Side-chain replacements in a minibinder against GimC subunit beta

A long, exposed helical surface poses an awkward chemical problem: its nonpolar side chains lie among charged and polar ones, so a binder must cover the former while leaving the latter with water or a suitable partner. Here that surface belonged to GimC subunit beta from Nanoarchaeota, and the partner was a 79-residue minibinder.

Target sequence: MVSEEEITSKYEEFENLRQAYLLIENKRQKVLQDLAETENALKELSNLPDDKKVYFMIGNVLIEKDKKELINKLNEDKEILKVEAEKLKKQSDIYKEKLNSLTKELNDLLKRSNLQSK

Starting design: SLLEIAEKEAAMGQKIVKQLENLDMEMLDIHIPAFEFLKNRLEKDIPRMKDEGKKRRGEKALKIILEILEEFYKYRDAN

Co-folded model of the target and the binder:
């Protein structure tokens, strides 16, 4: 017989995992946005003359930088962001698999509960 | 209790619906089964509730959950 405590506990497990998945996906989307912005900046810098002064934002402050130094920094940032995006994707896939499994378990619990009279 | 969970999920679902245009489809695919589970369980439980206060709470929560699912299905079908 399926108890209310069993259903409630399983739903809470699903809810907790859903929240963790949502956090991972939100972080992954932010990393992908940062990666796209970094790639766009590199593209725009490649079109500027080498002697053109450029500005880089650190927090709320704009700092004048040498173009060559900024390109090197942005390439390093790009590689870091790529690795982070790959890590978050792997985590996201793991949680998605667990959520799919828990959804099947919840549906099975509901089916058994529906076949039982109280 | 499952009724308290359903009331909390109904409130959360209303917030999700207000921001639905910003919702990723993979996120919607996770939300829909959760709300369908609560709908199906409330539909089974409400006729068997003896406490009229709990029954009214259940019926209110169910109505909200049905409205949430309708908006989710409409958004899914449009995208």
């Amino acid at each position: 017989m399926v108890s209310e405590e069993e259903i409630t506990s399983k739903y809470e497990e699903f809810e907790n995992l859903r929240q963790a998945y949502l956090l991972i996906e939100n972080k992954r989307q932010k990393v992908l946005q940062d990666l796209a912005e970094t790639e766009n900046a590199l593209k725009e810098l490649s079109n500027l003359p080498d002697d053109k002064k450029v500005y880089f934002m650190i927090g709320n402050v704009l700092i004048e930088k040498d173009k060559k130094e900024l390109i090197n920094k942005l390439n390093e940032d790009k590689e870091i962001l790529k690795v982070e995006a790959e890590k978050l994707k792997k985590q996201s896939d793991i949680y998605k698999e667990k959520l799919n499994s828990l959804t099947k378990e919840l549906n099975d619990l509901l089916k058994r509960s529906n076949l039982q009279s109280k | 209790s499952l009724l308290e969970i359903a009331e909390k999920e109904a409130a959360m679902g209303q917030k999700i619906v207000k921001q639905l245009e910003n919702l990723d489809m993979e996120m919607l695919d996770i939300h829909i089964p959760a709300f369908e589970f609560l709908k199906n369980r409330l539909e089974k439980d409400i006729p068997r509730m003896k406490d009229e206060g709990k029954k009214r709470r259940g019926e209110k929560a169910l109505k909200i959950i049905l409205e949430i699912l309708e908006e989710f299905y409409k958004y899914r079908d449009a995208n």

All structures and changes in binding described here were computed, and none was checked by experiment. Each step altered the best design so far, called the parent, and replacements always refer to the binder.

1. R48Q was predicted to leave the stability of the complex about the same. Arg48, in binder helix 2, only grazed target Ser117, and glutamine found no lasting partner, so there was apparently little to lose. The starting design remained the parent.

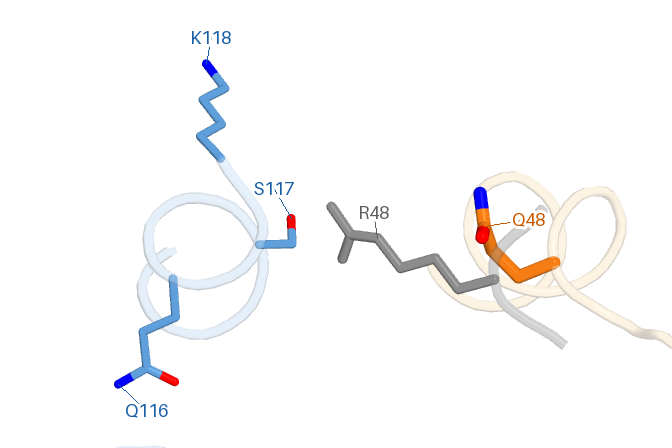
R48Q near target Gln116, Ser117 and Lys118, with the old side chain in gray, the new one in orange and target residues in blue. Each close-up shows one of several predicted models, with close polar atoms joined by dashes; the description keeps to bonds found in a majority of the models.

2. I30V was predicted to stabilize the complex greatly, and it was carried forward. In helix 2, valine lay against the same target residues as isoleucine had: Arg18, Tyr21 and Leu99. Nearby, binder Asp29 gained a salt bridge to target Lys96, binder His31 met target Leu22, and binder Glu26 was no longer close to the like charge of target Glu25. Removing one methylene group may have let the helix settle more comfortably.

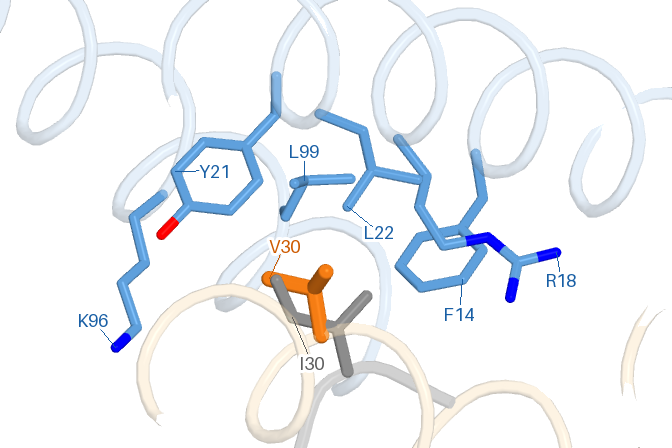
I30V among target Phe14, Arg18, Tyr21, Leu22, Lys96 and Leu99.

3. F37L brought a large predicted destabilization and was dropped. The ring of Phe37, in binder helix 2, had spanned target Ile7, Tyr11, Leu106 and Leu110. Leucine reached only Ile7, and the binder adopted a different pose, suggesting that a smaller hydrophobic group could not bridge this patch.

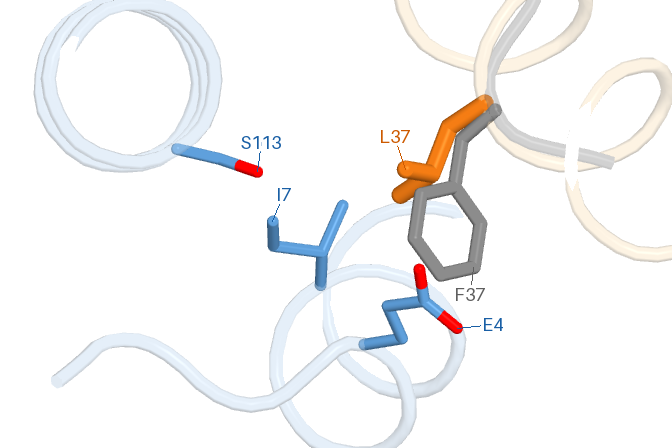
F37L with target Glu4, Ile7 and Ser113, the old binder superimposed on the new pose.

4. K44Q was predicted to stabilize the complex and became part of the parent. Both side chains rested against target Asn114 from helix 2, while hydrogen bonds appeared elsewhere, from binder Asp24 to target Gln29 and from binder Arg48 to target Asn114. A neutral amide may suit this polar stretch better than a charged amine, although the local contact alone did not explain the gain.

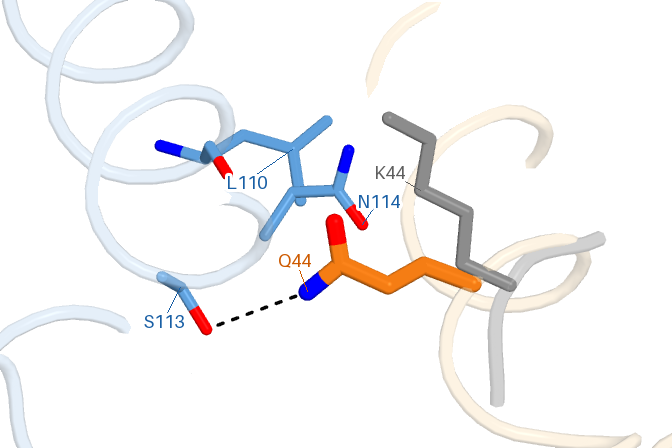
K44Q beside target Leu110, Ser113 and Asn114.

5. P33W+R41A, both in helix 2, stabilized the complex in the prediction, and the pair was kept. Binder Pro33 had scarcely reached target Thr103, whereas tryptophan lay across Lys96, Leu99, Asn100 and Thr103. Binder Ala41 retained the arginine's contact with target Leu110. A broad indole covers more surface, and removing proline generally favors a helix, but neither replacement was tested alone, so the credit belonged to the pair.

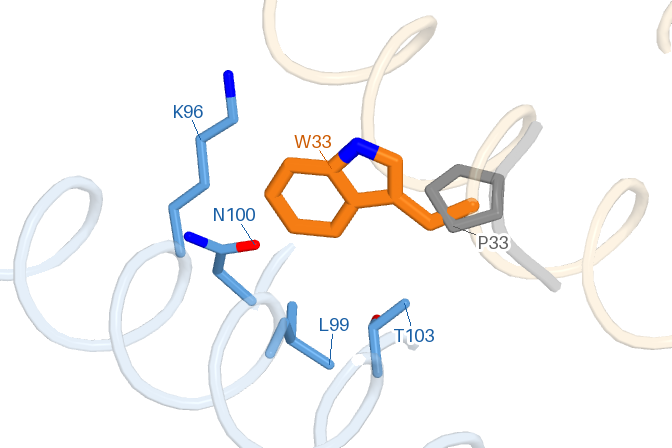
P33W against target Lys96, Leu99, Asn100 and Thr103.

6. D24H+F37M was predicted to destabilize the complex and was discarded. In the binder's loop, Asp24 had made a salt bridge with target Arg28 and a hydrogen bond with Gln29; histidine merely leaned on Gln29. Binder Met37 kept target Tyr11 and Leu106 but exchanged Ile7 and Leu110 for Phe14 and Thr103. This step alone could not separate the two effects.

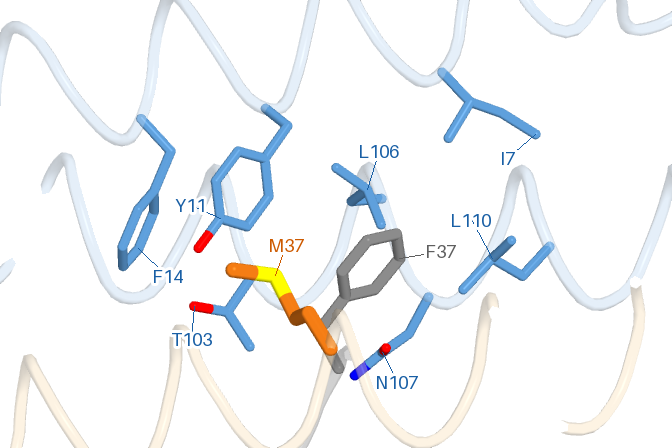
F37M among target Ile7, Tyr11, Phe14, Thr103, Leu106 and Leu110.

7. N40L+R48E made no appreciable difference to predicted stability, and the parent stood. Position 40 in binder helix 2 only skimmed target Asn107 and Leu110 with either side chain. Binder Glu48 gave up the arginine's hydrogen bonds to target Asn114 and Ser117, so either those mattered little or the leucine compensated.

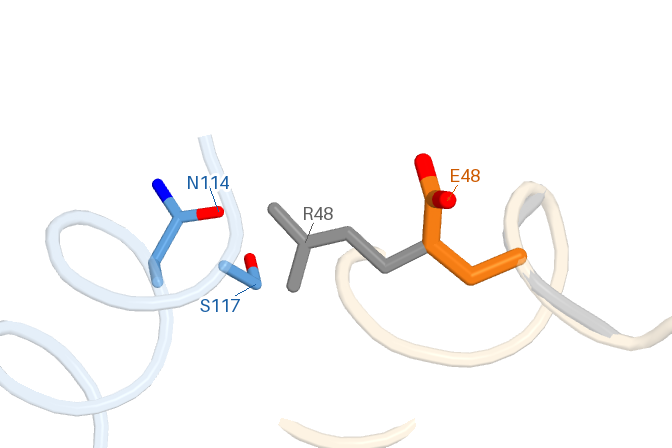
R48E near target Asn114 and Ser117.

8. F37M on its own was predicted to destabilize the complex and was not kept. Methionine again touched target Tyr11, Phe14, Thr103 and Leu106 while losing Ile7 and Leu110. It was therefore sufficient to produce a loss like that in step 6. A flexible thioether probably filled this patch less well than a flat, rigid ring.

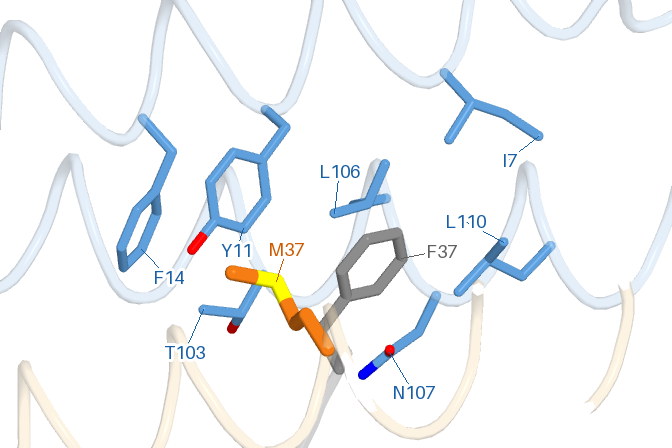
F37M with target Ile7, Tyr11, Phe14, Thr103, Leu106 and Leu110 around it.

9. With R48L, predicted stability was essentially unchanged, as was the parent. Leucine could not reproduce the hydrogen bonds to target Asn114 and Ser117 and only brushed the latter. Such bonds at an interface rim compete with water, which may be why they counted for little.

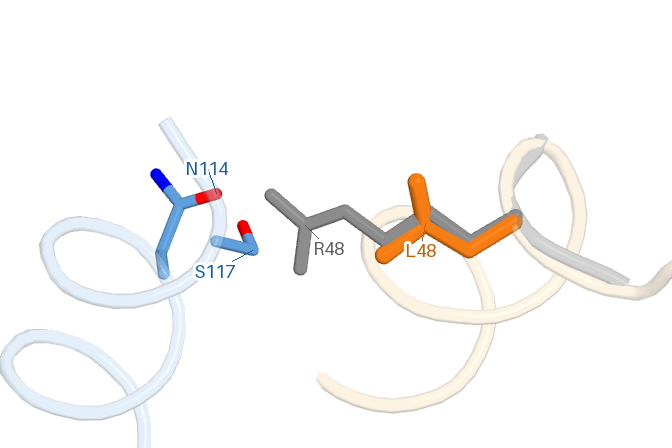
R48L beside target Asn114 and Ser117.

10. M12D was predicted neither to stabilize nor to destabilize the complex, and it was not adopted. Met12, in binder helix 1, had made marginal contact with target Arg18. Aspartate formed no persistent contact, despite carrying the complementary charge.

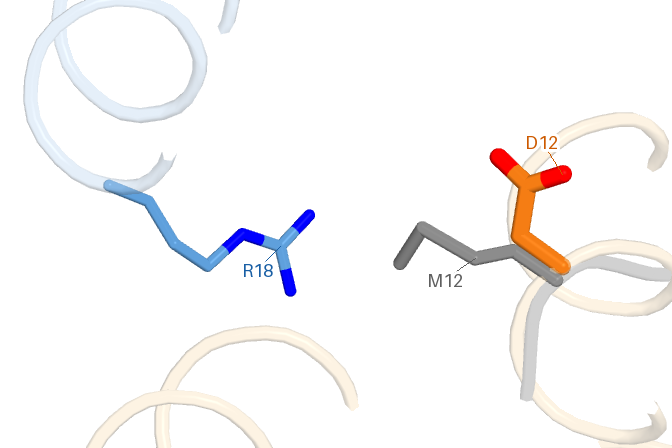
M12D near target Arg18.

11. R48E alone was also neutral in the prediction, leaving the parent in place. The hydrogen bonds to target Asn114 and Ser117 disappeared as in step 7, now without binder Leu40. No compensation was evidently needed for this charge reversal.

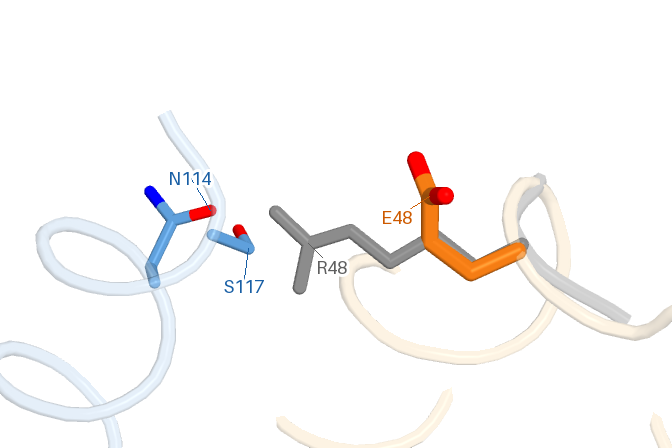
R48E with target Asn114 and Ser117.

12. E26D left the modelled complex about as stable as before and was not carried forward. The shorter acid in helix 2 preserved the salt bridge to target Lys96 and added one to Lys89, but it also sat near target Glu25. The extra attraction and repulsion may have cancelled.

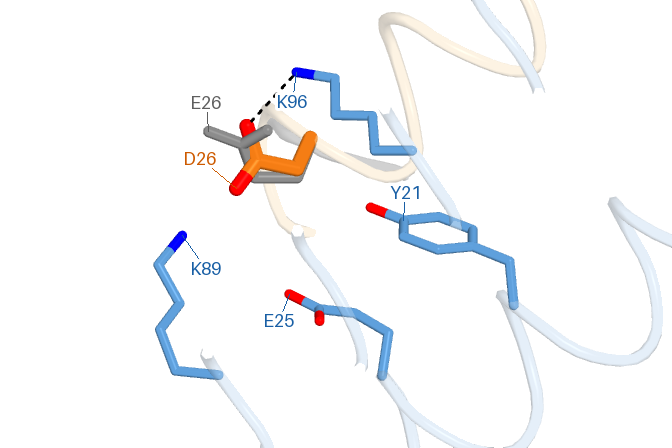
E26D among target Tyr21, Glu25, Lys89 and Lys96.

13. L2D was predicted to destabilize the complex severely and was rejected. At the start of binder helix 1, Leu2 had nestled against target Glu4, Ile7 and Thr8, with a backbone hydrogen bond to Glu4. Aspartate hardly reached Thr8, the pose shifted, and binder Glu9 lost its hold on target Tyr11. The likely cause was the exchange of a nonpolar anchor for a charge that is costly to bury, particularly beside a glutamate.

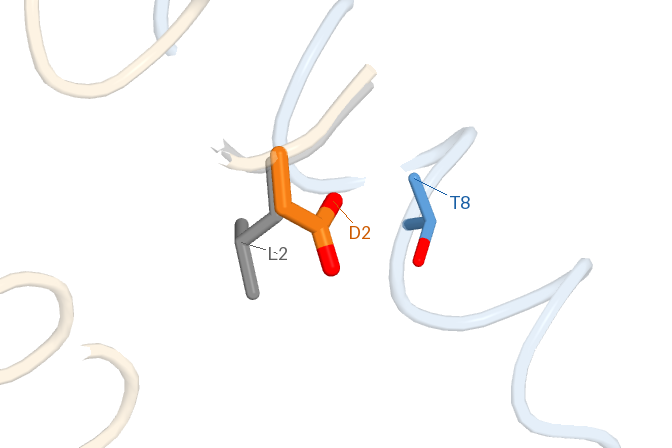
L2D near target Thr8, the old binder superimposed on the new pose.

14. For D24R+L38Y, the prediction was a destabilized complex, so the parent was retained. In the loop, binder Arg24 lost the salt bridge to target Arg28, although it hydrogen-bonded to the backbone of target Glu25. In helix 2, binder Tyr38 stayed against target Tyr11 and added a hydrogen bond to it. Repulsion from Arg28 or crowding by the new ring could have outweighed those bonds, but neither replacement was isolated.

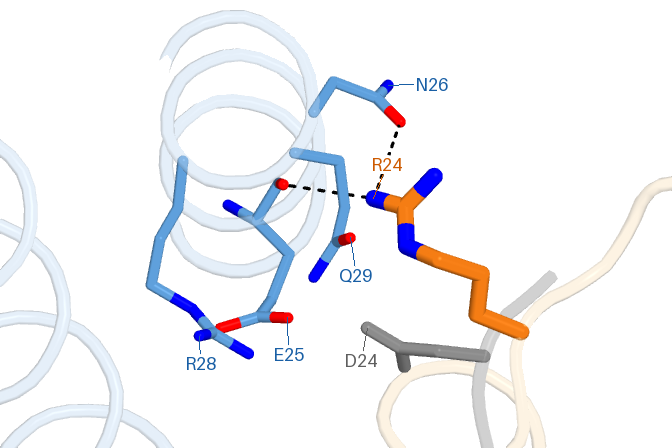
D24R beside target Glu25, Asn26, Arg28 and Gln29.

15. L38I had no clear effect on predicted stability and was set aside. Isoleucine lay against target Tyr11 just as leucine had, suggesting that this contact tolerated either branching pattern.

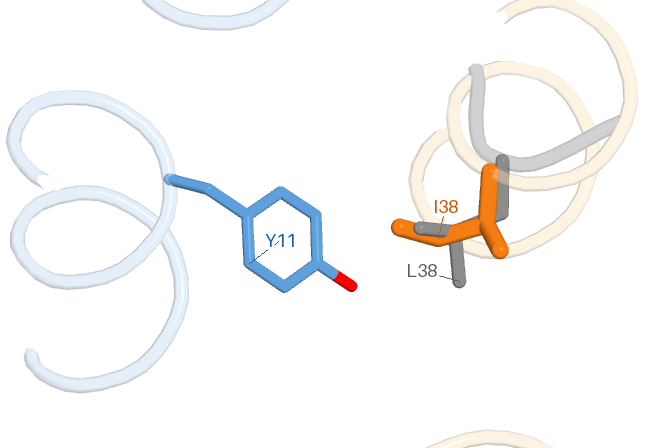
L38I against target Tyr11.

16. M12E came out level with the parent in predicted stability and did not displace it. Although longer than the aspartate of step 10, glutamate also failed to engage target Arg18 steadily. Binder position 12 appeared to be peripheral.

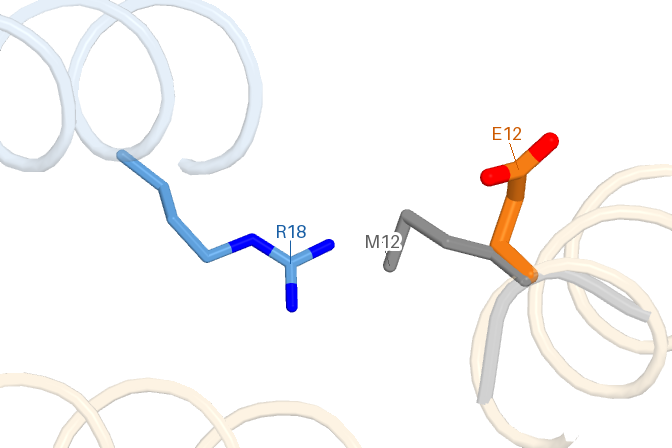
M12E near target Arg18.

17. D24T+M27Q was predicted to change stability little, and neither replacement was kept. Binder Thr24 still touched target Gln29 but lost the hydrogen bond to it and the salt bridge to Arg28. In helix 2, binder Gln27 preserved the methionine's packing with target Leu22 and Glu25 and hydrogen-bonded to Asn26 and the Leu22 backbone. Gains may have offset losses, or both may have been small.

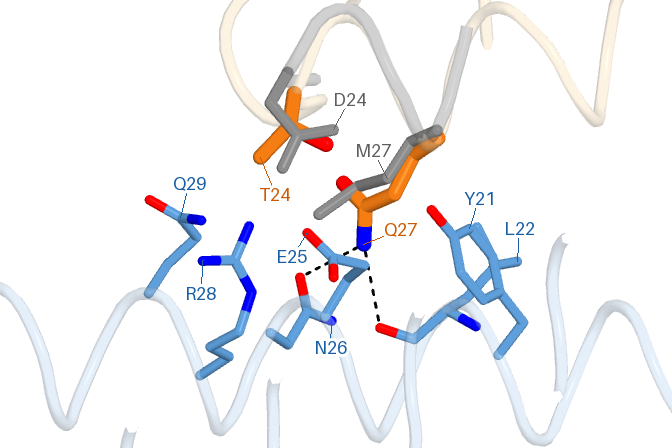
D24T+M27Q with target Leu22, Glu25, Asn26, Arg28 and Gln29.

18. F35W was predicted to destabilize the complex and was dropped. Phe35, in binder helix 2, had been at the limit of contact with target Arg18, and tryptophan pressed against it. However, the binder shifted, and its Leu2 lost contact with target Glu4 and Thr8. The larger ring seemed to gain local packing at the expense of the helix 1 anchor.

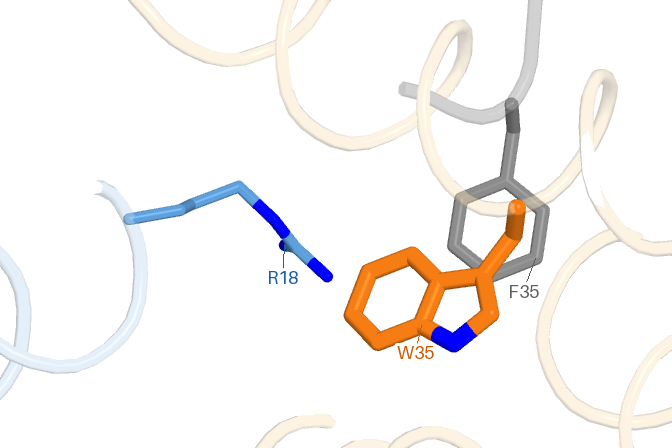
F35W beside target Arg18.

19. D24E left predicted stability much as it was, and the parent stayed. Glutamate retained only packing against target Gln29, losing the hydrogen bond to it and the Arg28 salt bridge, but also escaping the like charge of target Glu25. The aspartate's interactions may thus have offered little net benefit.

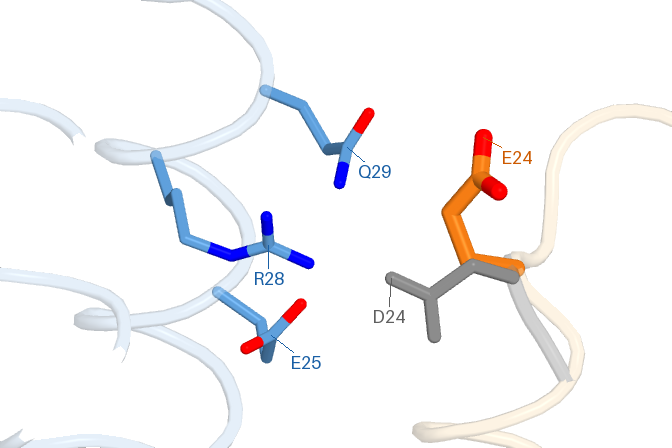
D24E near target Glu25, Arg28 and Gln29.

The best design overall was the one from step 5, carrying I30V+P33W+R41A+K44Q. Its interface was modelled with confidence, and its complex was predicted to be far more stable than that of the starting design.

Final design: SLLEIAEKEAAMGQKIVKQLENLDMEMLDVHIWAFEFLKNALEQDIPRMKDEGKKRRGEKALKIILEILEEFYKYRDAN

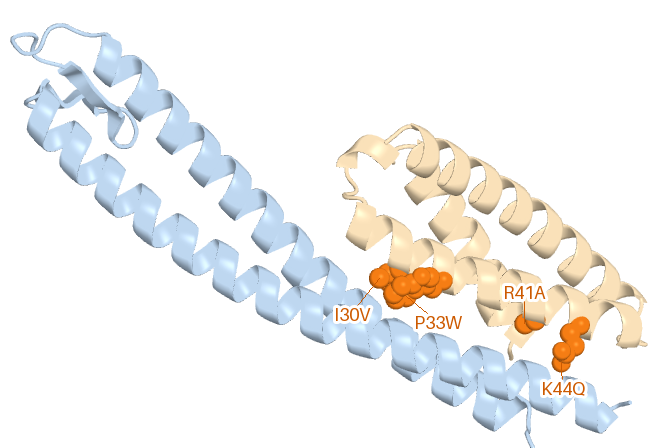
The whole final complex, with the target in pale blue, the binder in pale orange and the side chains of I30V+P33W+R41A+K44Q as orange spheres.

Taken together, the predictions favored nonpolar side chains of well-matched size at a few binder positions. These were leucine at 2 against target Ile7 and Thr8, a compact valine at 30 against target Arg18, Tyr21 and Leu99, and phenylalanine at 37 across target Ile7, Tyr11, Leu106 and Leu110. Tryptophan at 33 and alanine at 41 were favored as a pair. At 44 the preference was for neutral glutamine, which in the final model hydrogen-bonded to target Ser113 and the Leu110 backbone. Binder Glu9 paired with target Arg18, and binder Glu26 and Asp29 with target Lys96, although those charges were never removed to test their worth.

Binder positions 12 and 48 accepted everything tried, 38 accepted isoleucine, and the acids at 24 and 26 could change length. The predictions argued against an acid at 2, leucine or methionine in place of the ring at 37, a bulkier ring at 35, and arginine at 24 combined with tyrosine at 38.